The target is a DUF3090 family protein from Chloroflexota.

Target sequence: MIDMPFAFGALSNSDDDIYPVTRITTGAVGEPGRRLFILQAHVGDEPFSWVVEKDQVRALGRAIPELLADVRREFPELGDPLIAATPNLELSVPFEPIFRVGSLGVSYDRLHDMVVLTLVDAEALRDDLEQDADAETGQNIHLTRGQAFLLSQQTERVVAAGRPICPACGEPINDFGHFCLPLQRRAGEYLQ

Starting binder sequence: PDAYRLAKPTYRDPDGVGIYILLVPADADVTPVAERLPDGRVRAYFEVELADGTLRTYSDPASR

Computed backbone of the complex, before any changes:
């Protein structure tokens, strides 16, 4: 985190001036079977990106609903979160990832009614004997409960898009984008 | 099977409900820890031992 003064509240590790990101999403870029997975927040129009593993995205998609259910159980007076009707969940490109996530946590800040993602740099998890148990400084990302819900929905789409690669053309075999003219002529031979 | 599992603390702060989920590798050994500090505060964290023997600690970021 070299220069993030205008992102203090949304990406802050402090209790002061806390506010949620403008939007949060996850996505995959690159060719099928070789995709790079990205977590991306916007503060205003500025994107901030981190590299994540596919399995971290999948686990995040399980963790957020579980955390929101715990929040609803512990604080039933909060009611249901407000969810944007037309969310923008596309990745902004090009981007320069800040770091590769080695550890990821999800928590609830009851003081501000926010879901907090905490990302720890994979390089910071090297085999160092760090003695201070409170020293695991991560990058916090503050979300409304509605933003967290939408993120969990997006994780499902992103993970599902990682279908097997078609042996005939090298493109992924997925539900929403595999059209292959040579494959249509060879599909019977090819599939078995 | 998932490469990551969800670890949740077994301790809850009496002054507030700590809701925290850590994503850890499925084969990691996770020990939730809570300790009372001399000034009366409670510090909660996870001790995580990775499959290669690496030991890390992770604090609940919302418990500050």

Every structure and every change in binding described here is a computed prediction; nothing has been measured.

Problem. The first step applies the mutation L23H to the starting binder, which is the first incumbent. Leu23 sits on the binder's second strand. Its side chain rests against the target's Ala59, Leu60 and Leu104, while its backbone hydrogen-bonds with the backbone of Leu104. What happens when histidine takes its place?

Solution. Predicted binding is much weaker, and the incumbent stays as it was. The model no longer settles on a trustworthy placement for the binder, so His23 has no contacts that can be relied on. A likely reason is polarity: leucine is greasy and suits neighbors such as Leu60 and Leu104, whereas histidine is more polar and gives up that match.

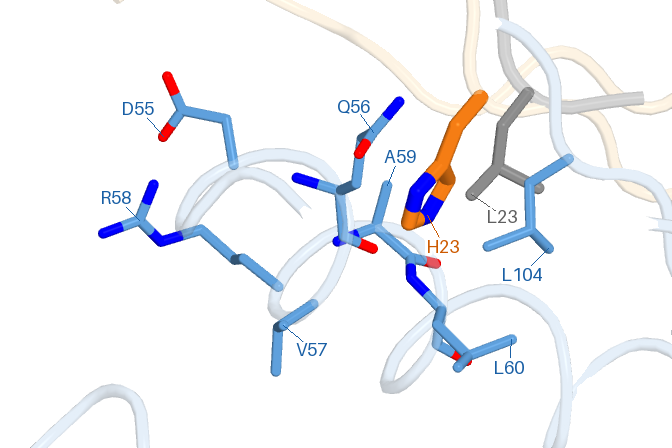
L23H, with the old side chain in gray, the new one in orange and the target's residues, among them Ala59, Leu60 and Leu104, in blue; the variant is laid onto the earlier design's pose. Each close-up shows one of several predicted models, with close polar atoms joined by dashes; the text follows the consensus of the predictions, so the two can differ.

Problem. The next mutation is R43N, on the binder's fourth strand. Arg43 is at the margin of the interface, in only light contact with the target's Ala133 and Asp134. Does so slight a contact matter?

Solution. The variant underperforms the incumbent in silico, by a plain margin rather than a large one, and is set aside. Again the predicted placement is too uncertain to assign contacts to Asn43. One plausible factor is charge: arginine is positive and lies near the acidic Asp134, while asparagine is neutral. A contact this light does not fully account for the drop.

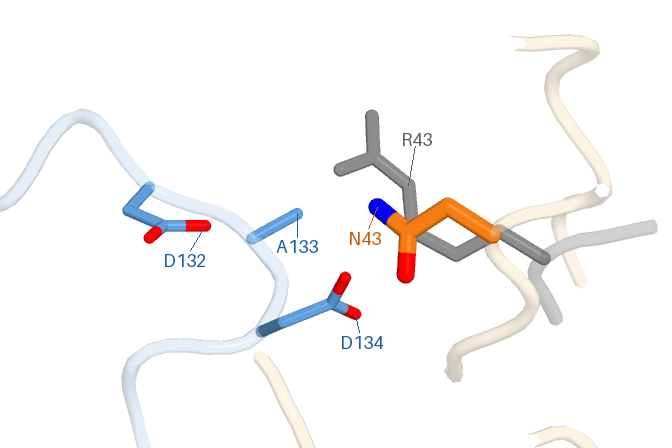
R43N beside the target's Asp132, Ala133 and Asp134, with the variant laid onto the earlier design's pose.

Problem. Now the step is I21F, in the middle of the second strand. Ile21 lies against Ala63, Glu66 and Leu67 on a target helix, and its backbone hydrogen-bonds with that of Val106 on a target strand. Phenylalanine is also hydrophobic, but larger. Is the extra size useful?

Solution. It ranks far worse, so Ile21 stays. No dependable pose comes back, and the contacts of Phe21 cannot be read. Since hydrophobic character is kept, size and shape are the likelier trouble: a flat aromatic ring may not fit where a branched isoleucine does.

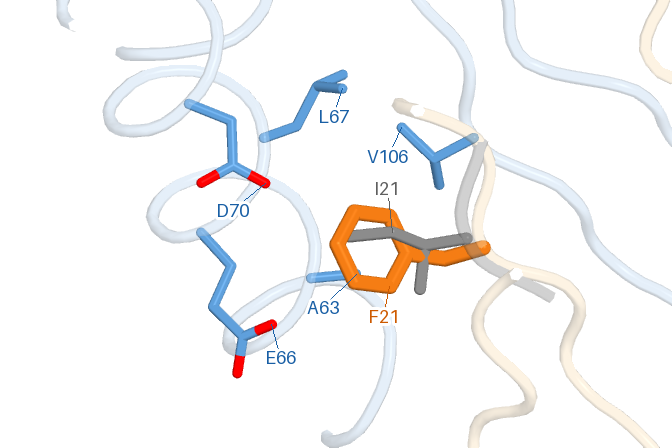
I21F near the target's Ala63, Glu66, Leu67, Asp70 and Val106.

Problem. The same position is tried in the other direction with I21V. The incumbent's Ile21 has the contacts just described: Ala63, Glu66 and Leu67 around the side chain, Val106 along the backbone. Valine has the same branched shape but is one carbon shorter. Can the interface spare that carbon?

Solution. By prediction it cannot: the variant scores far below the incumbent, which is unchanged. The model is once more unsure where the binder sits, so Val21 has no reliable contacts to report. The inference is that the smaller side chain fills the space beside the helix less well. The size of the drop is still surprising for so modest a change.

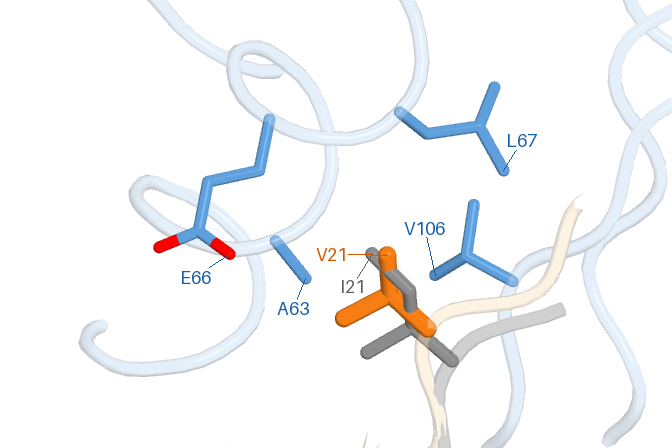
I21V near the target's Ala63, Glu66, Leu67 and Val106.

Problem. Two mutations arrive together: L37R + A62V. Leu37 is on the binder's third strand and Ala62 is in the loop near its end. Neither has a lasting contact with the target in the incumbent. What can a pair of such changes do?

Solution. The double mutant outperforms the incumbent in silico and replaces it, so Arg37 and Val62 are carried forward. Val62 now meets the target's Asp109 and Val116, and the binder's Asp60 gains a hydrogen bond to Ser107. Arg37 still touches nothing on the target. Valine offers more hydrophobic surface than alanine, which may help beside Val116, but the two mutations are never separated, so neither can be given the credit.

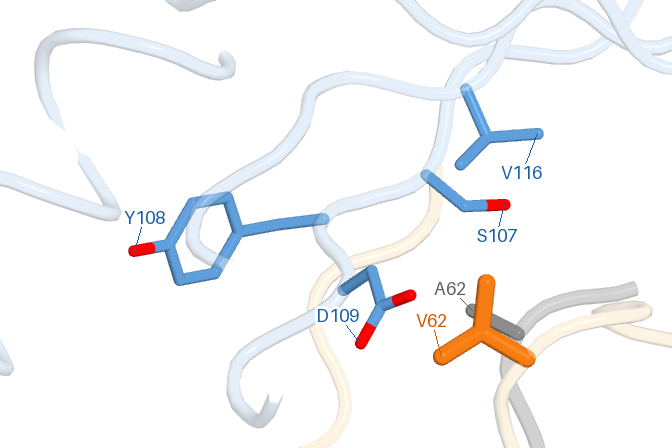
A62V near the target's Ser107, Tyr108, Asp109 and Val116.

Problem. Another pair follows, K8N + L23A. Lys8, on the first strand, forms salt bridges with the target's Glu66 and Asp70, though it also lies close to the like-charged Arg73. Leu23 keeps its place against Ala59, Leu60 and Leu104, with its backbone bonded to Leu104. How does the interface fare with both side chains cut back?

Solution. Predicted binding is much weaker and the incumbent holds. The placement is lost, and with it any reading of Asn8 or Ala23. Asparagine has no charge to offer the two acids, and alanine has far less hydrophobic surface than leucine. Either loss could hurt; this step cannot say which matters more.

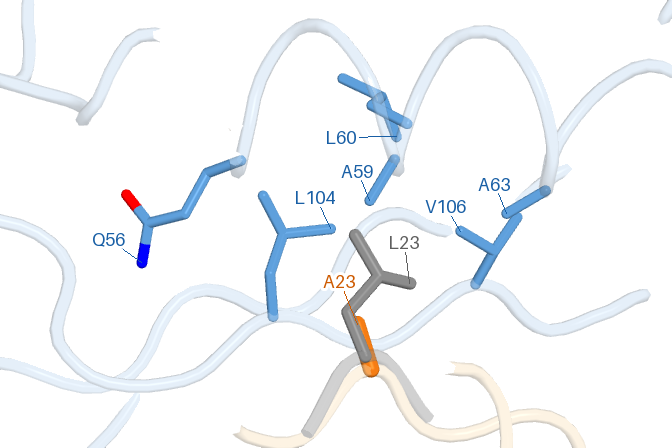
L23A near the target's Gln56, Ala59, Leu60, Ala63, Leu104 and Val106, with the variant laid onto the earlier design's pose.

Problem. The mutation T57E puts a negative charge on the fifth strand. Thr57 makes only a glancing contact with the target's Asp128. Will an acid do better there?

Solution. It ranks far worse than the incumbent, which is kept. Glu57 grazes Arg126 and Leu129, and the hydrogen bond between the binder's Asp60 and the target's Ser107 disappears. Arg126 might be expected to welcome an acid, but Asp128 would repel one. That repulsion is a possible cause, though the contacts alone do not explain so large a fall.

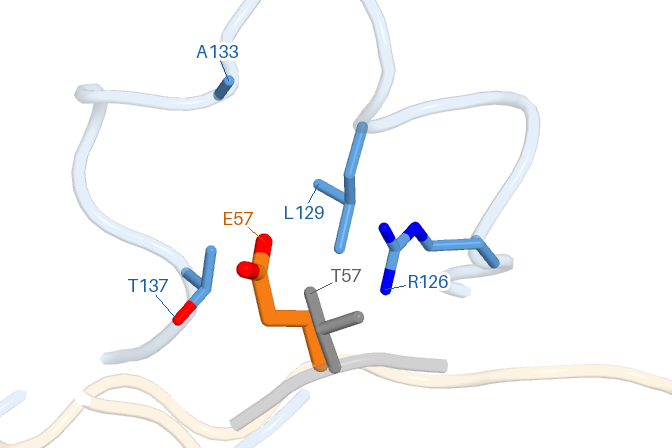
T57E near the target's Arg126, Leu129, Ala133 and Thr137, with the old binder laid onto the new pose.

Problem. R64L alters the binder's last residue. In the incumbent, Arg64 sits in a loop and comes only lightly against the target's Ala135. Would a hydrophobic leucine serve beside an alanine?

Solution. The model says no, and by a large margin: the variant scores well below the incumbent. Leu64 finds no lasting partner on the target, the whole pose moves, and Asp60 loses its hydrogen bond to Ser107. Leucine gives up arginine's positive charge and its capacity for hydrogen bonds, a reasonable suspect, since acidic Asp132 lies in the same neighborhood.

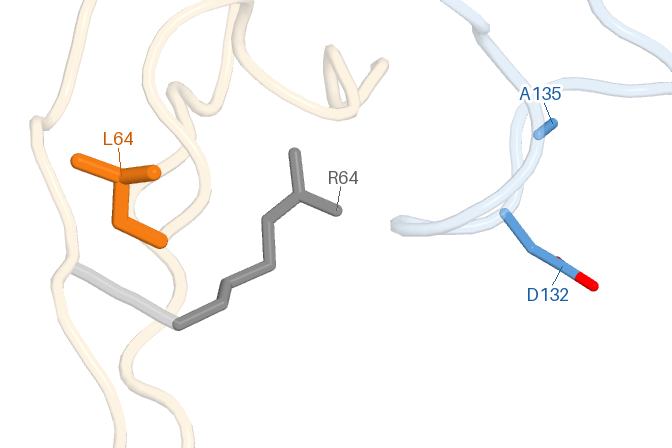
R64L near the target's Asp132 and Ala135.

Problem. The next step is R12N + P61K. Arg12, on the first strand, has a salt bridge with the target's Glu74. Pro61, in the loop after the fifth strand, lightly meets Ser107, Thr118 and Asn140. One mutation removes a positive charge and the other adds one. What is the net effect?

Solution. The pair ranks worse, plainly but not drastically, and the incumbent remains. Neither Asn12 nor Lys61 holds a steady contact with the target. The pose shifts, Asp60 loses its bond to Ser107, and Val62 loses touch with Asp109. Neutral asparagine cannot replace the salt bridge to Glu74, which may be part of the cost, but the two mutations were not tested apart.

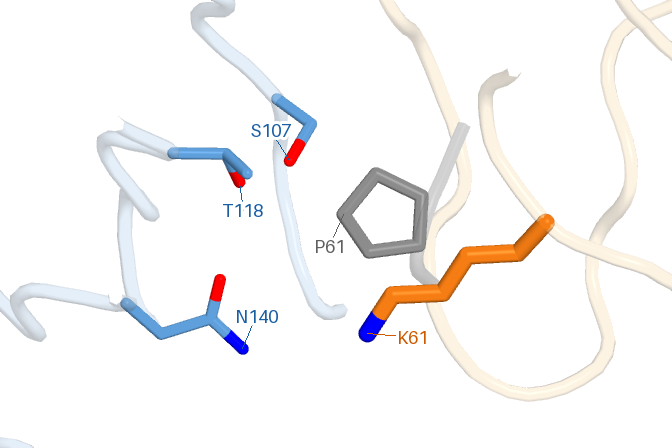
P61K near the target's Ser107, Thr118 and Asn140.

Problem. Y45D falls on the fourth strand, at a residue with no lasting contact with the target. Is such a position free to change?

Solution. Not according to the prediction, which is far weaker for the variant; Tyr45 stays. Confidence in the placement collapses, so nothing can be said of what Asp45 touches. Interface contacts do not explain this result. A large aromatic residue has become a small charged one, and the harm may lie within the binder's own fold.

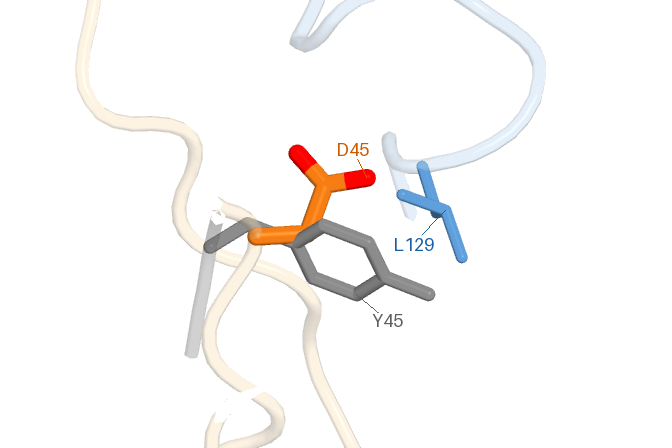
Y45D near the target's Leu129, with the variant laid onto the earlier design's pose.

Problem. Position 21 returns with I21T. Ile21 still lies against Ala63, Glu66 and Leu67 and pairs through its backbone with Val106. Threonine is branched like isoleucine, but smaller and with a hydroxyl group. Will it pass?

Solution. It underperforms by a wide margin, and the incumbent keeps its isoleucine. As with phenylalanine and valine here, no trustworthy pose results. Threonine is both shorter and more polar, so it likely offers less to the hydrophobic parts of Ala63 and Leu67. All three replacements fit the idea that this site is exacting about size as well as greasiness.

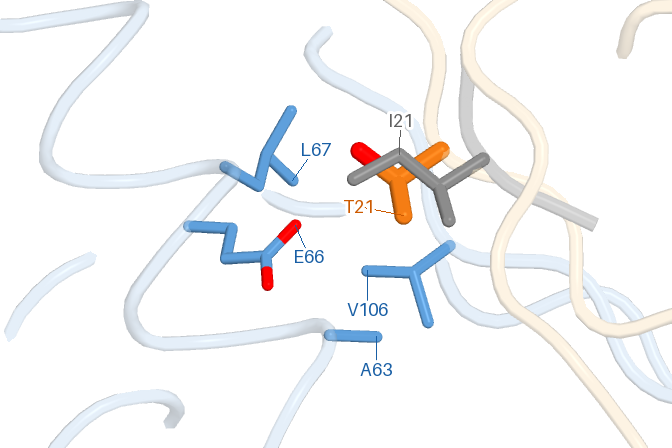
I21T near the target's Ala63, Glu66, Leu67 and Val106.

Problem. S59V replaces a small polar residue on the fifth strand with a hydrophobic one. Ser59 has no steady contact with the target. Does anything change at the interface?

Solution. The variant scores far above the incumbent and takes its place, carrying Val59 forward. Yet Val59 itself touches nothing lasting on the target. Elsewhere, the binder's Arg12 gains a salt bridge with Asp70, while coming close to like-charged Arg73, and Ile19 loses its contact with Asp70. These small exchanges do not account for so large a gain. Valine is generally at home in strands, so a steadier binder is one possibility.

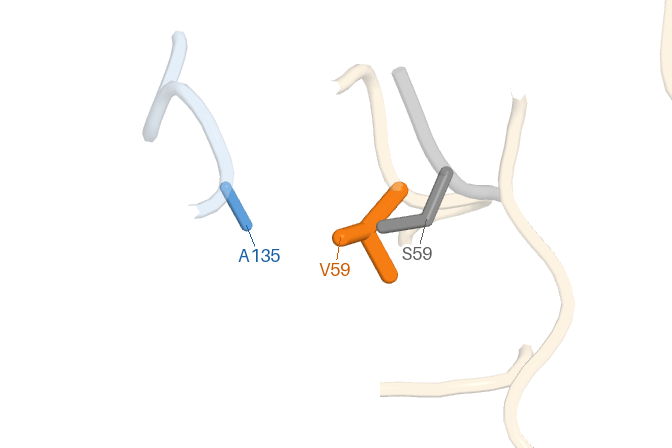
S59V near the target's Ala135.

Problem. T57Y revisits position 57 with a large aromatic residue. In the new incumbent, Thr57 only brushes Ala133 and Asp134. Can tyrosine make more of the site?

Solution. It makes more contacts, yet it ranks worse, by a plain margin. Tyr57 reaches Gly105 and Thr118 and hydrogen-bonds to Thr118. The pose shifts: Ile19 meets Asp70, Leu23 meets Leu60 and Leu55 meets Leu125, but Arg12 loses its salt bridge with Asp70 and moves away from Arg73, and Ile19 leaves Tyr108. The bulk of tyrosine may force a less favorable arrangement, one that its new contacts do not repay. The incumbent is unchanged.

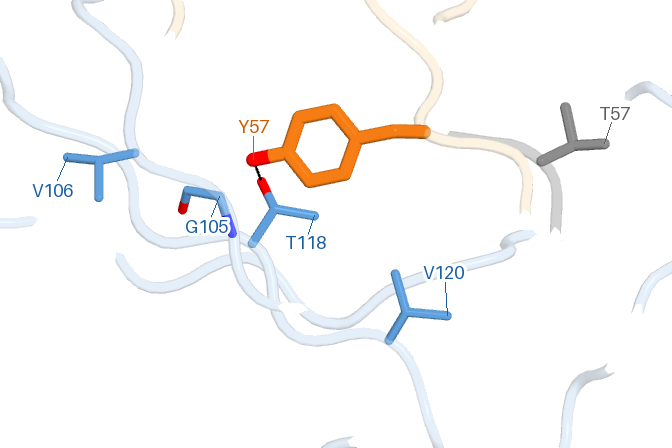
T57Y near the target's Gly105, Val106, Thr118 and Val120, with the old binder laid onto the new pose.

Problem. R56M changes a fifth-strand arginine that lies lightly against the target's Arg126. Two like charges side by side look unhelpful. Is methionine an improvement?

Solution. Predicted binding is much weaker, so Arg56 stays. Met56 does settle against Leu125, a sensible hydrophobic pairing, and Ile19 regains Asp70. Against that, Arg12 loses its salt bridge with Asp70, and Tyr20 loses contact with Gly105. Methionine cannot supply arginine's positive charge, which probably matters more here than the extra greasy contact.

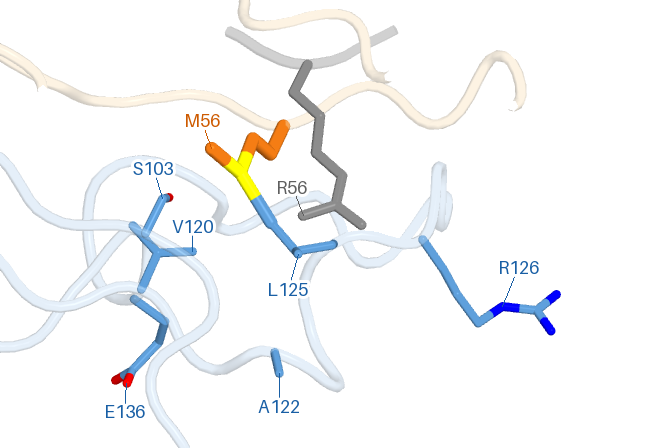
R56M near the target's Ser103, Val120, Ala122, Leu125, Arg126 and Glu136.

Problem. P9L replaces a proline on the first strand that has no steady contact with the target. What might leucine bring?

Solution. The variant ranks better than the incumbent and succeeds it. Leu9 makes no lasting contact either. Val17 now meets Glu74, Ile19 meets Asp70 and Pro61 meets Asn140, while Arg12 gives up its salt bridge with Asp70 and Ile19 leaves Glu74. This mix of gains and losses does not clearly explain the result. Proline lacks the backbone N-H that strands use for pairing, so its removal may help the binder itself.

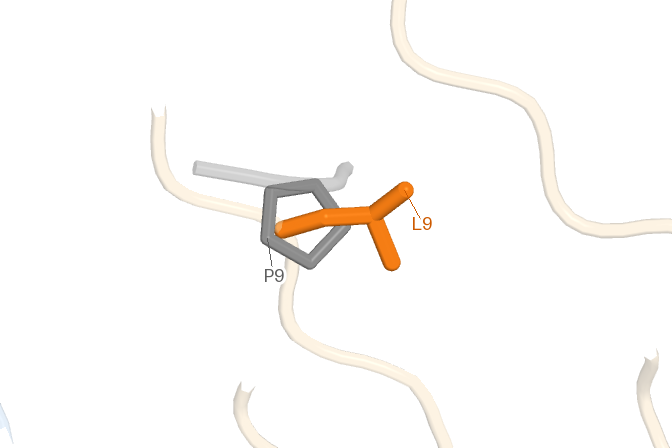
P9L, with no target residue close enough to be drawn.

The last incumbent is the best design overall. It carries P9L + L37R + S59V + A62V, and its predicted binding is far stronger than that of the starting binder.

Final binder sequence: PDAYRLAKLTYRDPDGVGIYILLVPADADVTPVAERRPDGRVRAYFEVELADGTLRTYVDPVSR

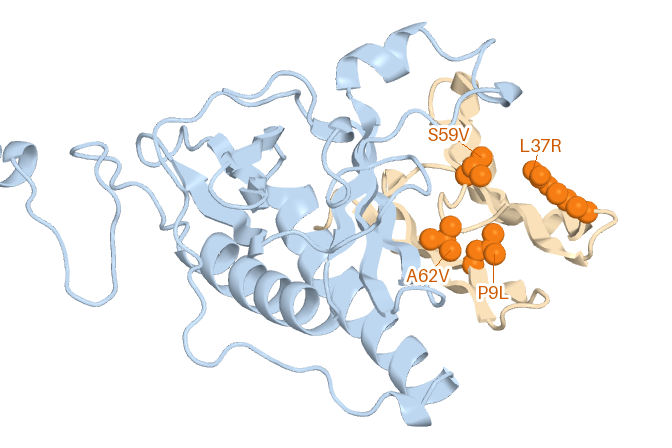
The whole final complex, with the target in pale blue, the binder in pale orange and the side chains that differ from the start as orange spheres.

What, then, does this target want? The predictions favor a hydrophobic second strand on the binder, with Ile19, Ile21 and Leu23 set against the target's helix and their backbones bonded to Tyr108, Val106 and Leu104. Position 21 should stay isoleucine: larger, smaller and more polar replacements all fall far behind. Position 23 favors leucine over histidine; alanine also fails there, but only alongside K8N.

Around this core, positive charge suits the target's acids. Lys8 bridges Glu66 and Asp70, Arg56 bridges Asp128, and Arg64 bridges Asp15. Neutral, hydrophobic replacements at 56 and 64 cost a great deal, while Lys8 was never tested alone. Arg12 is less clear, since the best design does without its salt bridge to Asp70. Asp13 supplies the opposite charge for Arg110.

At position 57, a small polar threonine is favored over both an acid and a bulky aromatic. In the closing loop, Asp60 hydrogen-bonds to Ser107 and Val62 lies by Tyr108 and Asp109, though the benefit of A62V cannot be separated from that of L37R. Finally, residues away from the interface deserve care: Y45D is predicted to be very harmful, while S59V and P9L help without touching the target. More contacts are not always better, as T57Y shows.